# Mutating a minibinder against the UPF0102 protein Ethha_0436

The binder covered a surface made of one face of a helix, a neighbouring strand and the C-terminal tail of its target, the UPF0102 protein Ethha_0436 from Oscillospiraceae. The binder itself had 67 residues, folded into a helix and three strands.

Target sequence: MQARDIGALGERAAAVWLREHGYTIVGANVRTRFGEIDLIAEDGTCLAFVEVKTRAPNARFLPREAVDARKQARIVRTALLYLSTHTTPLQPRFDVMEILPGAGGDFARCTIRHIPNAFTAQSPF

Starting binder: MKKTYKEAYEEMKEKMLEKYPDVKFKSQALLKAKDKDGKEVYAIYGLLPDGNFLAAASMPADEVEIQ

In silico complex, binder last:
Amino acid sequence: MQARDIGALGERAAAVWLREHGYTIVGANVRTRFGEIDLIAEDGTCLAFVEVKTRAPNARFLPREAVDARKQARIVRTALLYLSTHTTPLQPRFDVMEILPGAGGDFARCTIRHIPNAFTAQSPF
Amino acid sequence: MKKTYKEAYEEMKEKMLEKYPDVKFKSQALLKAKDKDGKEVYAIYGLLPDGNFLAAASMPADEVEIQ
Repeated sequence: MQARDIGALGERAAAVWLREHGYTIVGANVRTRFGEIDLIAEDGTCLAFVEVKTRAPNARFLPREAVDARKQARIVRTALLYLSTHTTPLQPRFDVMEILPGAGGDFARCTIRHIPNAFTAQSPF
Repeated sequence: MKKTYKEAYEEMKEKMLEKYPDVKFKSQALLKAKDKDGKEVYAIYGLLPDGNFLAAASMPADEVEIQ
């Protein structure tokens, strides 16, 4: 398989990691008029809407970066639209996963940081 | 005594209906958010047909447990 899209490789690595850590993937690359969610995963208690951040090859992990407010709003809106057609008793959660490829862009040896509850919905008040 | 997520969600949906009795939401969800002082709350959000959303009520996050 040839992959030239670093983002797609990072998302696949994230999905594998989630499955290995007790999650079931219930959505991938969910696109709406309002935005896109990279992965949707559940662990029996929470429904996680996951933003996958893939670092450039040979990059280092930096201090944790927040998803900017505009992107957060798009993710929340997209999640609400997803929930309009996918009823669930699970608690929604917004996560970030950072994917650092191994030397030379080796995704077989990537390092993964999973940040549960990385951001909340925009304040309503 | 803490509420389950489901109990909190159902309670907050009732409050949203009381505040917006004539609005047809595409979906509603109880989402974690922060209040004006930066404290974590759960707030009920409703998606409107045009893609905007409203929020109606909140409760402290420490009153809700994960099921």

Every structure and every statement about binding here came from computation, not measurement. In each round, a script mutated the best design so far, called the parent, and the variant was compared with it.

## The target's helix and the rim of the site

Round 1 tried Ser27Ala, and predicted affinity fell. On the binder's first strand, Ser27 had rested against the target's Ser84 and hydrogen-bonded to the backbone of its Leu80. Alanine kept the Ser84 contact but had no hydroxyl for the bond, the likely cost in this parent.

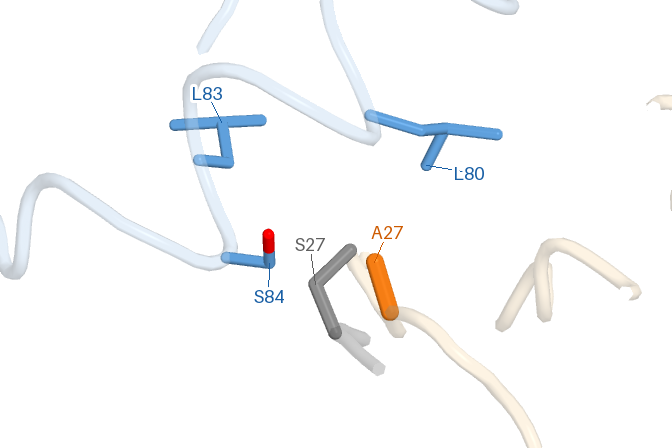
Ser27Ala near the target's Leu80, Leu83 and Ser84, with the old side chain in gray, the new one in orange and target residues in blue. Each close-up shows one of several predicted models, with close polar atoms joined by dashes; the text follows the consensus of the predictions, so the two can differ.

With Tyr9Lys in round 2, predicted affinity stayed about level. The tyrosine, in the binder's helix, had no lasting hold on the target, and lysine only grazed the target's Thr88. A new backbone hydrogen bond between binder Lys36 and target Phe125 brought no evident benefit, and the parent stayed.

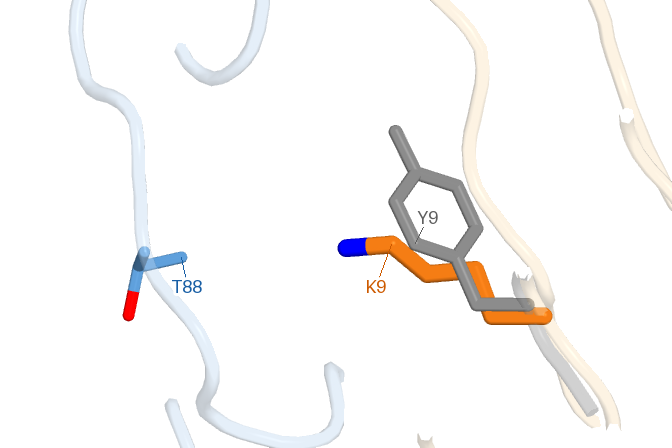
Tyr9Lys beside the target's Thr88.

Round 3 combined Asp35Glu + Ala57Gln, again with little change in predicted affinity. On the first strand, the longer glutamate reached the target's Ser123 more fully, while Gln57 on the third strand brushed its Phe125. Other contacts came and went, perhaps cancelling out, and neither mutation was kept.

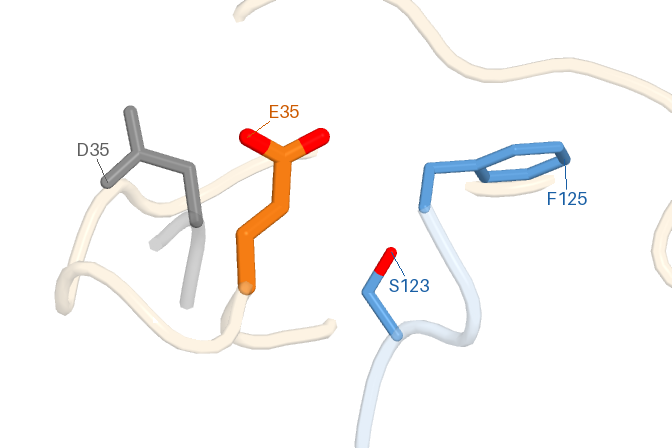
Asp35Glu with the target's Ser123 and Phe125.

Lys34Leu + Gln67Ser lowered predicted affinity in round 4. Binder position 34 kept its hydrogen bond to the target's Ser123, made through the backbone. At the binder's C-terminus, Gln67 had formed a backbone hydrogen bond to the target's Thr45, whereas serine merely lay against it. That loss was a plausible cause, though the two mutations could not be separated.

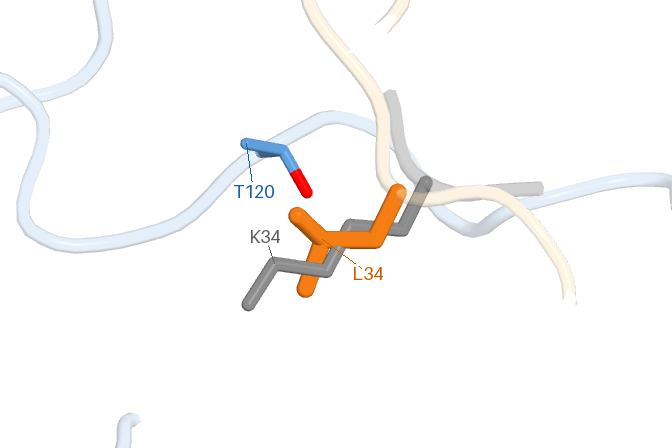
Lys34Leu near the target's Thr120.

In round 5, Lys13Ala left predicted affinity essentially unchanged and was set aside. Neither side chain at this position in the binder's helix made steady contact with the target, so there was presumably little to lose.

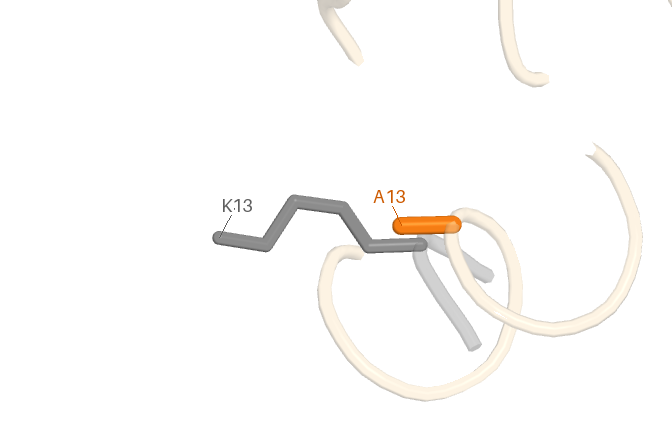
Lys13Ala, with no target residue close enough to be drawn.

## Around the target's Gln91 and Thr120

Round 6 brought Lys32Thr + Gln67Ser, and predicted affinity fell sharply. The binder's Lys32 had lain against the target's Thr120 and shared a backbone hydrogen bond with its Ala121. Threonine only skimmed that area and lost the bond, while Ser67 gave up the bond to target Thr45. Since Gln67Ser had also featured in the smaller fall of round 4, the short, branched threonine probably added to the damage.

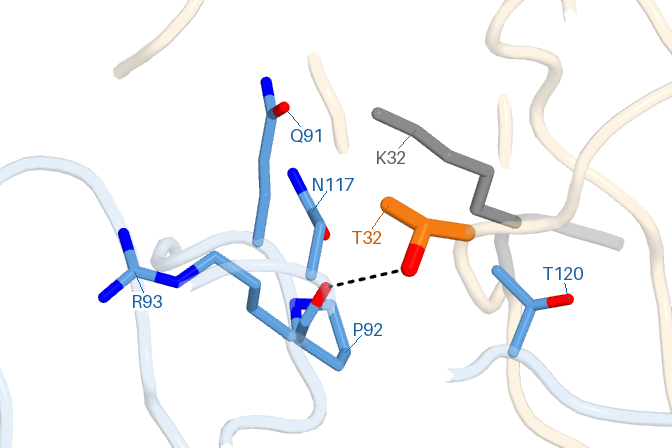
Lys32Thr among the target's Gln91, Pro92, Arg93, Asn117 and Thr120.

Predicted affinity fell with Tyr5Leu in round 7. From the binder's helix, Tyr5 had covered the target's Gln91 and Pro92, but leucine reached only Gln91. Binder Tyr42 lost its hydrogen bond to Gln91 and Lys32 left target Thr120, although Leu30 gained a backbone bond to Gln91. Aromatic rings stack well on proline, and this one may also have steadied its neighbours.

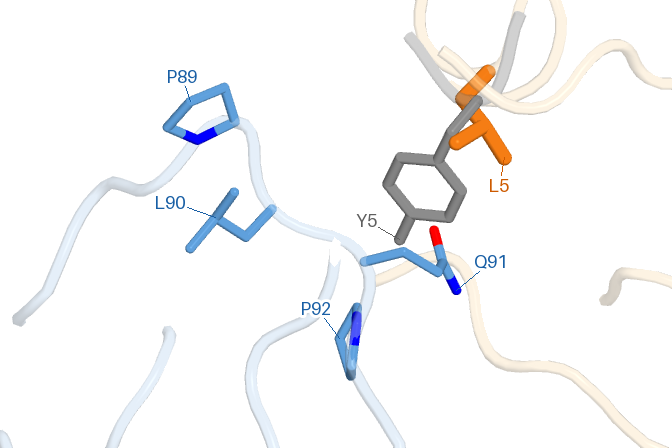
Tyr5Leu against the target's Pro89, Leu90, Gln91 and Pro92.

Round 8 paired Lys36Arg + Gln67Asn, and predicted affinity dropped. Arg36, in a binder loop, gained contact with the target's Phe125, but Asn67 lay against its Thr45 without the backbone hydrogen bond. Every variant that shortened Gln67 had now lost that bond and fared worse, though always alongside another mutation.

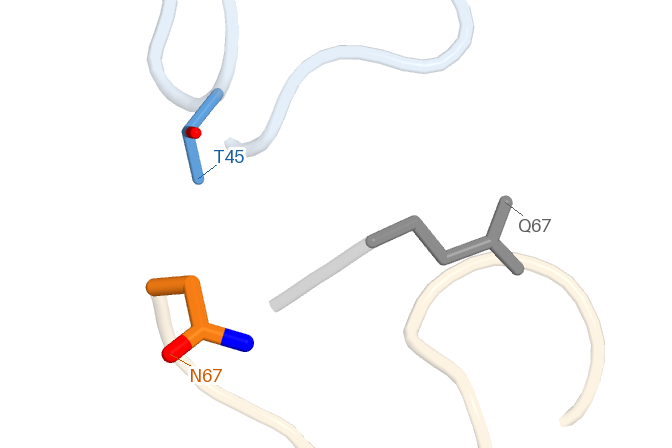
Gln67Asn by the target's Thr45, with the old binder laid onto the new pose.

Ile66Leu made no real difference to predicted affinity in round 9. Both isomers, next to the binder's last residue, only brushed the target's Gln91. Binder Tyr45 lost contact with target Leu80 at no apparent cost, and the parent was retained.

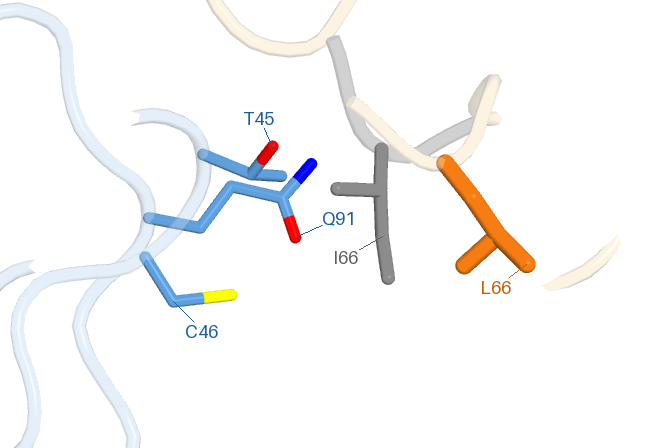
Ile66Leu near the target's Thr45, Cys46 and Gln91.

Round 10 tried Lys32Tyr, and predicted affinity rose. Tyrosine preserved both the contact with the target's Thr120 and the backbone bond to its Ala121. Further along, binder Lys34 now bonded backbone to backbone with target Ser123, and binder Lys36 did the same with Phe125 while leaning against it. Although binder Tyr5 slipped off target Pro92, the longer pairing with the tail probably explained the gain. Tyrosine, which suits strands, may have encouraged it. This variant became the parent.

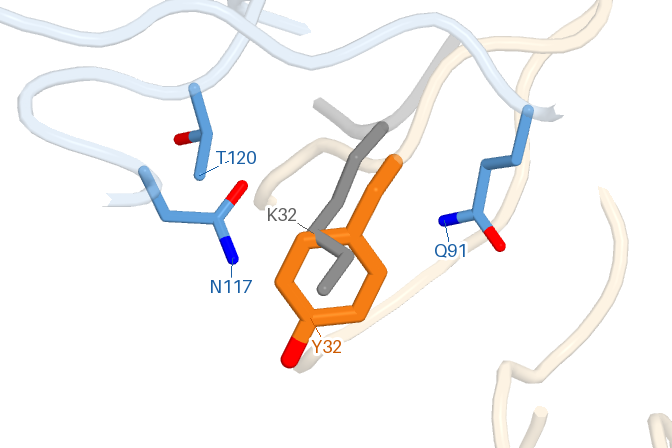
Lys32Tyr with the target's Gln91, Asn117 and Thr120.

## Between the target's helix and tail

With Tyr45Lys in round 11, predicted affinity fell steeply. From the binder's second strand, Tyr45 had bridged the target's Leu80 and Ala121 and hydrogen-bonded to the backbone of its Gln122. The variant could not be placed reliably on the target, so its contacts were unknown. A flexible, charged lysine was probably a poor substitute for a ring that covered nonpolar surface and presented a hydroxyl.

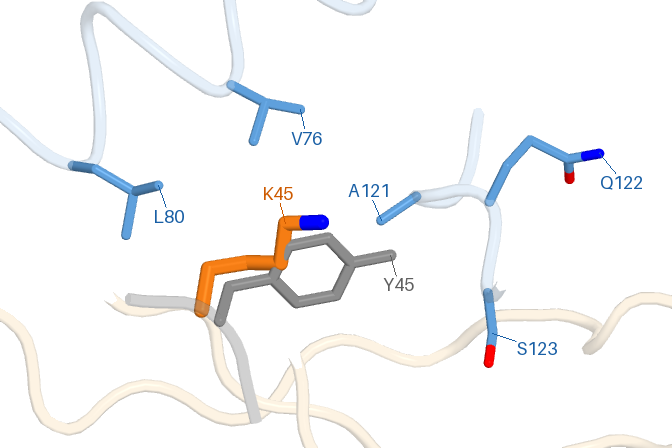
Tyr45Lys laid onto the earlier design's pose, with the target's Val76, Leu80, Ala121, Gln122 and Ser123.

Lys19Arg + Asp35Asn raised predicted affinity in round 12. Arg19, in the binder's helix, made no steady target contact, but Asn35 settled against the target's Ser123 and Phe125, which aspartate had only grazed. A neutral amide may have sat more easily beside that ring, though neither mutation was tested alone. Binder Tyr5, Ala29 and Leu31 gained contacts with target Pro92, Leu83 and Leu80, respectively. Binder Lys36 let go of Phe125, and Ser27 lost its hydrogen bond, which was evidently dispensable here. Both mutations were carried forward.

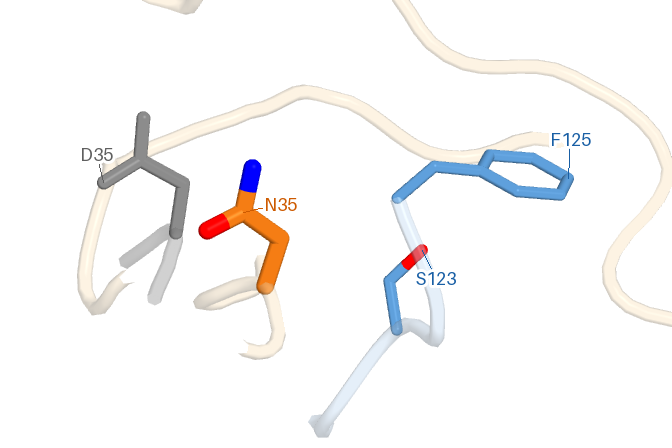
Asp35Asn beside the target's Ser123 and Phe125.

In round 13, Tyr32Ser + Ala57Phe sent predicted affinity far down. Serine made only glancing contact with the target's Thr120, and Phe57, despite its size, merely brushed the target's Phe125. Binder Tyr5, Ser27 and Leu31 also lost contacts, while Ala29 and Leu30 gained some. The result echoed round 6 in suggesting that position 32 needed a long side chain, although Phe57 may have shared the blame.

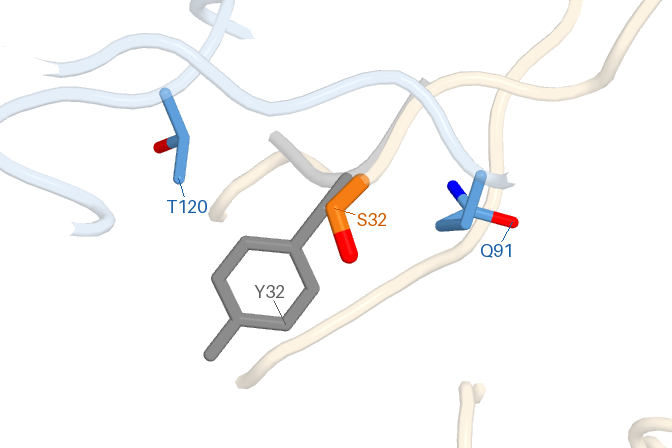
Tyr32Ser near the target's Gln91 and Thr120.

Round 14 changed the third strand with Phe53Ile + Ser58Thr, and predicted affinity fell heavily. Ile53 still met the target's Leu80 and Leu81 and also reached its Phe34, but Thr58 lacked serine's hydrogen bond to the backbone of target Phe125. The whole binder shifted, and its Tyr5 traded close contact with target Gln91 and Pro92 for a hydrogen bond to Gln91. Both new side chains branch next to the backbone, and either could have disturbed the fit.

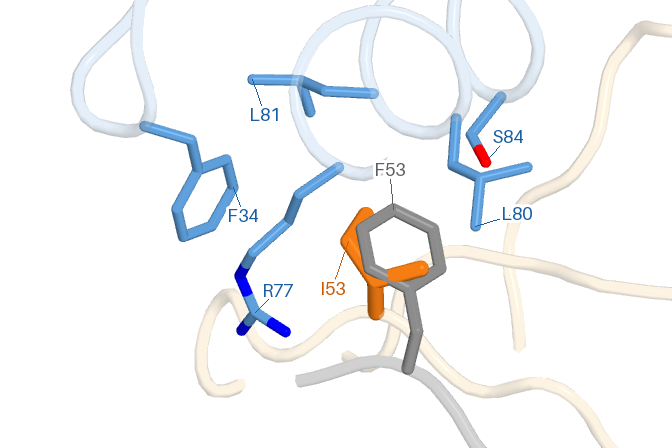
Phe53Ile among the target's Phe34, Arg77, Leu80, Leu81 and Ser84.

## The binder's strands and the helix beside them

Predicted affinity rose in round 15 with Tyr32Lys + Leu47Gln. The restored lysine lay against the target's Thr120 and formed the backbone bond to its Ala121, which Tyr32 no longer made in this parent. Binder Ala33, Lys34 and Tyr45 gained contacts with target Gln122, Thr120 and Ala121, respectively. Gln47, on the second strand, only skimmed the target's Leu81 and Ser84. Because tyrosine had beaten lysine in round 10, the gain may have depended on Gln47 or on the mutations from round 12. The pair entered the new parent.

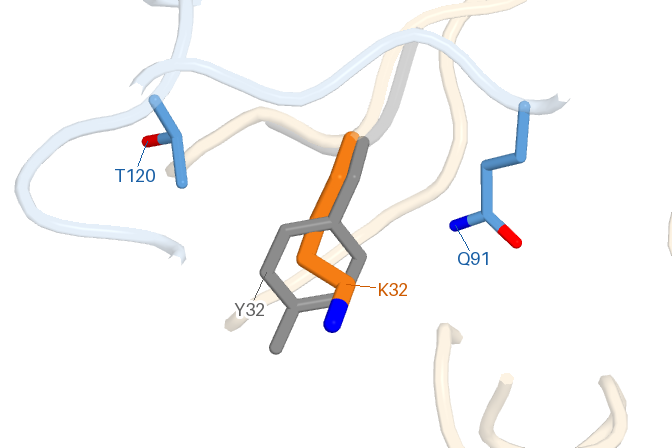
Tyr32Lys with the target's Gln91 and Thr120.

Round 16 tried Tyr5Met + Asn35Trp, and the fall in predicted affinity was large. Trp35 kept contact with the target's Phe125 and hydrogen-bonded to its Ser123, but Met5 left target Pro92 and hardly reached Gln91. Binder Ser27, Leu31 and Lys32 lost contacts too, while others appeared. Round 7 made the missing tyrosine a likely contributor, and the bulky tryptophan may have added strain.

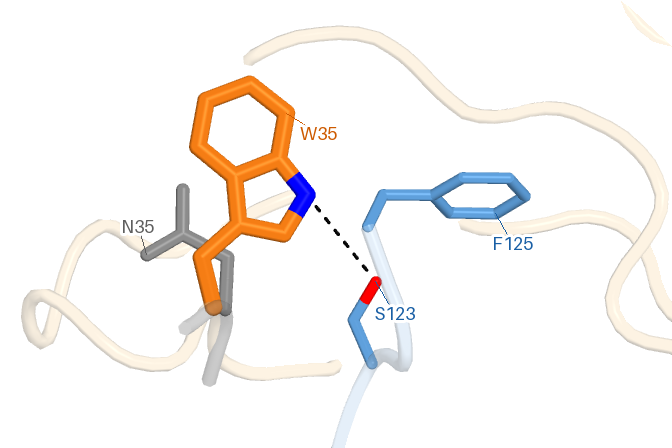
Asn35Trp against the target's Ser123 and Phe125.

After Arg19Glu + Val41Ile in round 17, predicted affinity held roughly steady. Binder position 19 went from grazing the target's Phe125 to no lasting contact, and its charge reversal had no obvious effect. Ile41, on the second strand, reached Phe125 more fully. Backbone bonds gained toward the tail's tip were perhaps offset by losses around target Thr120 to Gln122, and the parent stayed.

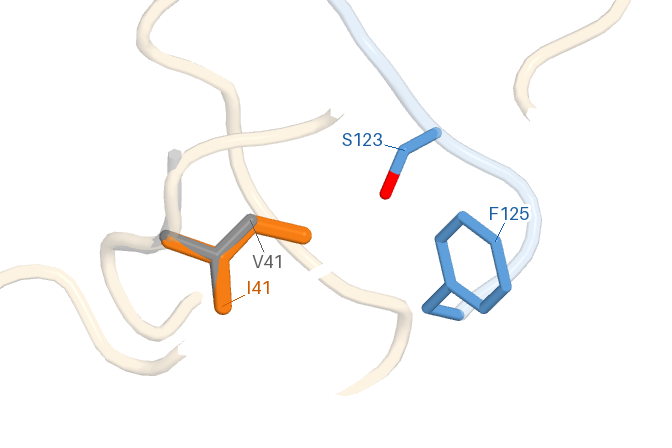
Val41Ile near the target's Ser123 and Phe125.

Tyr5Asp lowered predicted affinity in round 18. Aspartate hydrogen-bonded to the target's Gln91 but no longer covered it or Pro92. As in round 7, binder Tyr42 lost its own bond to Gln91. A small polar group apparently could not replace the ring's broad contact.

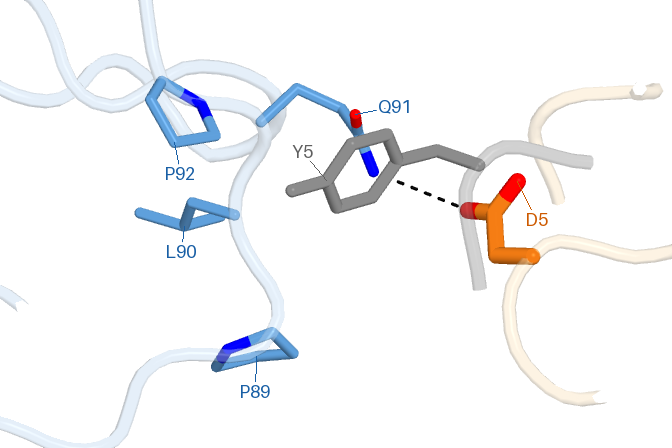
Tyr5Asp by the target's Pro89, Leu90, Gln91 and Pro92.

## What the target's surface favors

The best design came from round 15, with a confidently modelled interface and a predicted affinity far above that of the start. It carried Lys19Arg + Asp35Asn + Leu47Gln, position 32 having returned to lysine.

Final binder: MKKTYKEAYEEMKEKMLERYPDVKFKSQALLKAKNKDGKEVYAIYGQLPDGNFLAAASMPADEVEIQ

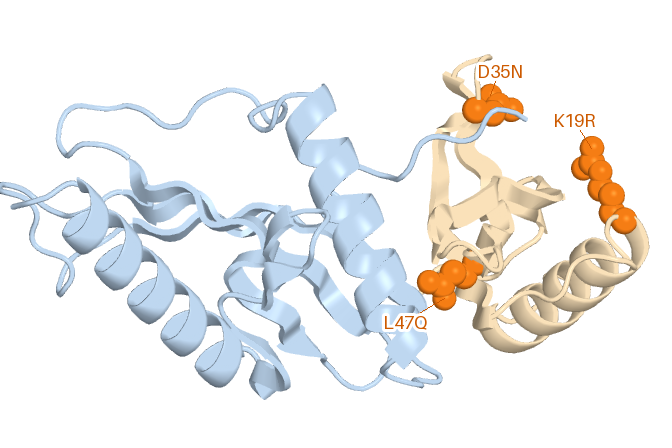
The final complex, with the target in pale blue, the binder in pale orange and side chains that differ from the start as orange spheres.

The predictions favored tyrosine at binder position 45, bridging the target's helix and tail, and at position 5, covering the target's Gln91 and Pro92. Single mutations supported both. They also favored pairing the binder's first strand with the target's tail, with a long lysine or tyrosine at position 32 against target Thr120 and, less certainly, asparagine at 35 beside target Phe125.

Binder Leu31 and Phe53 supplied nonpolar contact with the target's Leu80, while small serines at 27 and 58 met its Ser84 and Phe125. Binder Tyr42 and Gln67 lay against target Gln91. Binder positions 9, 13, 19 and 66 appeared tolerant of the changes tried.

The models argued against replacing Tyr5, Tyr45 or Ser27 and, on the evidence of paired mutations only, against short side chains at 32 or 67 and branched ones at 53 and 58 together. An extra hydrogen bond did not make up for lost coverage of the target's Gln91 and Pro92.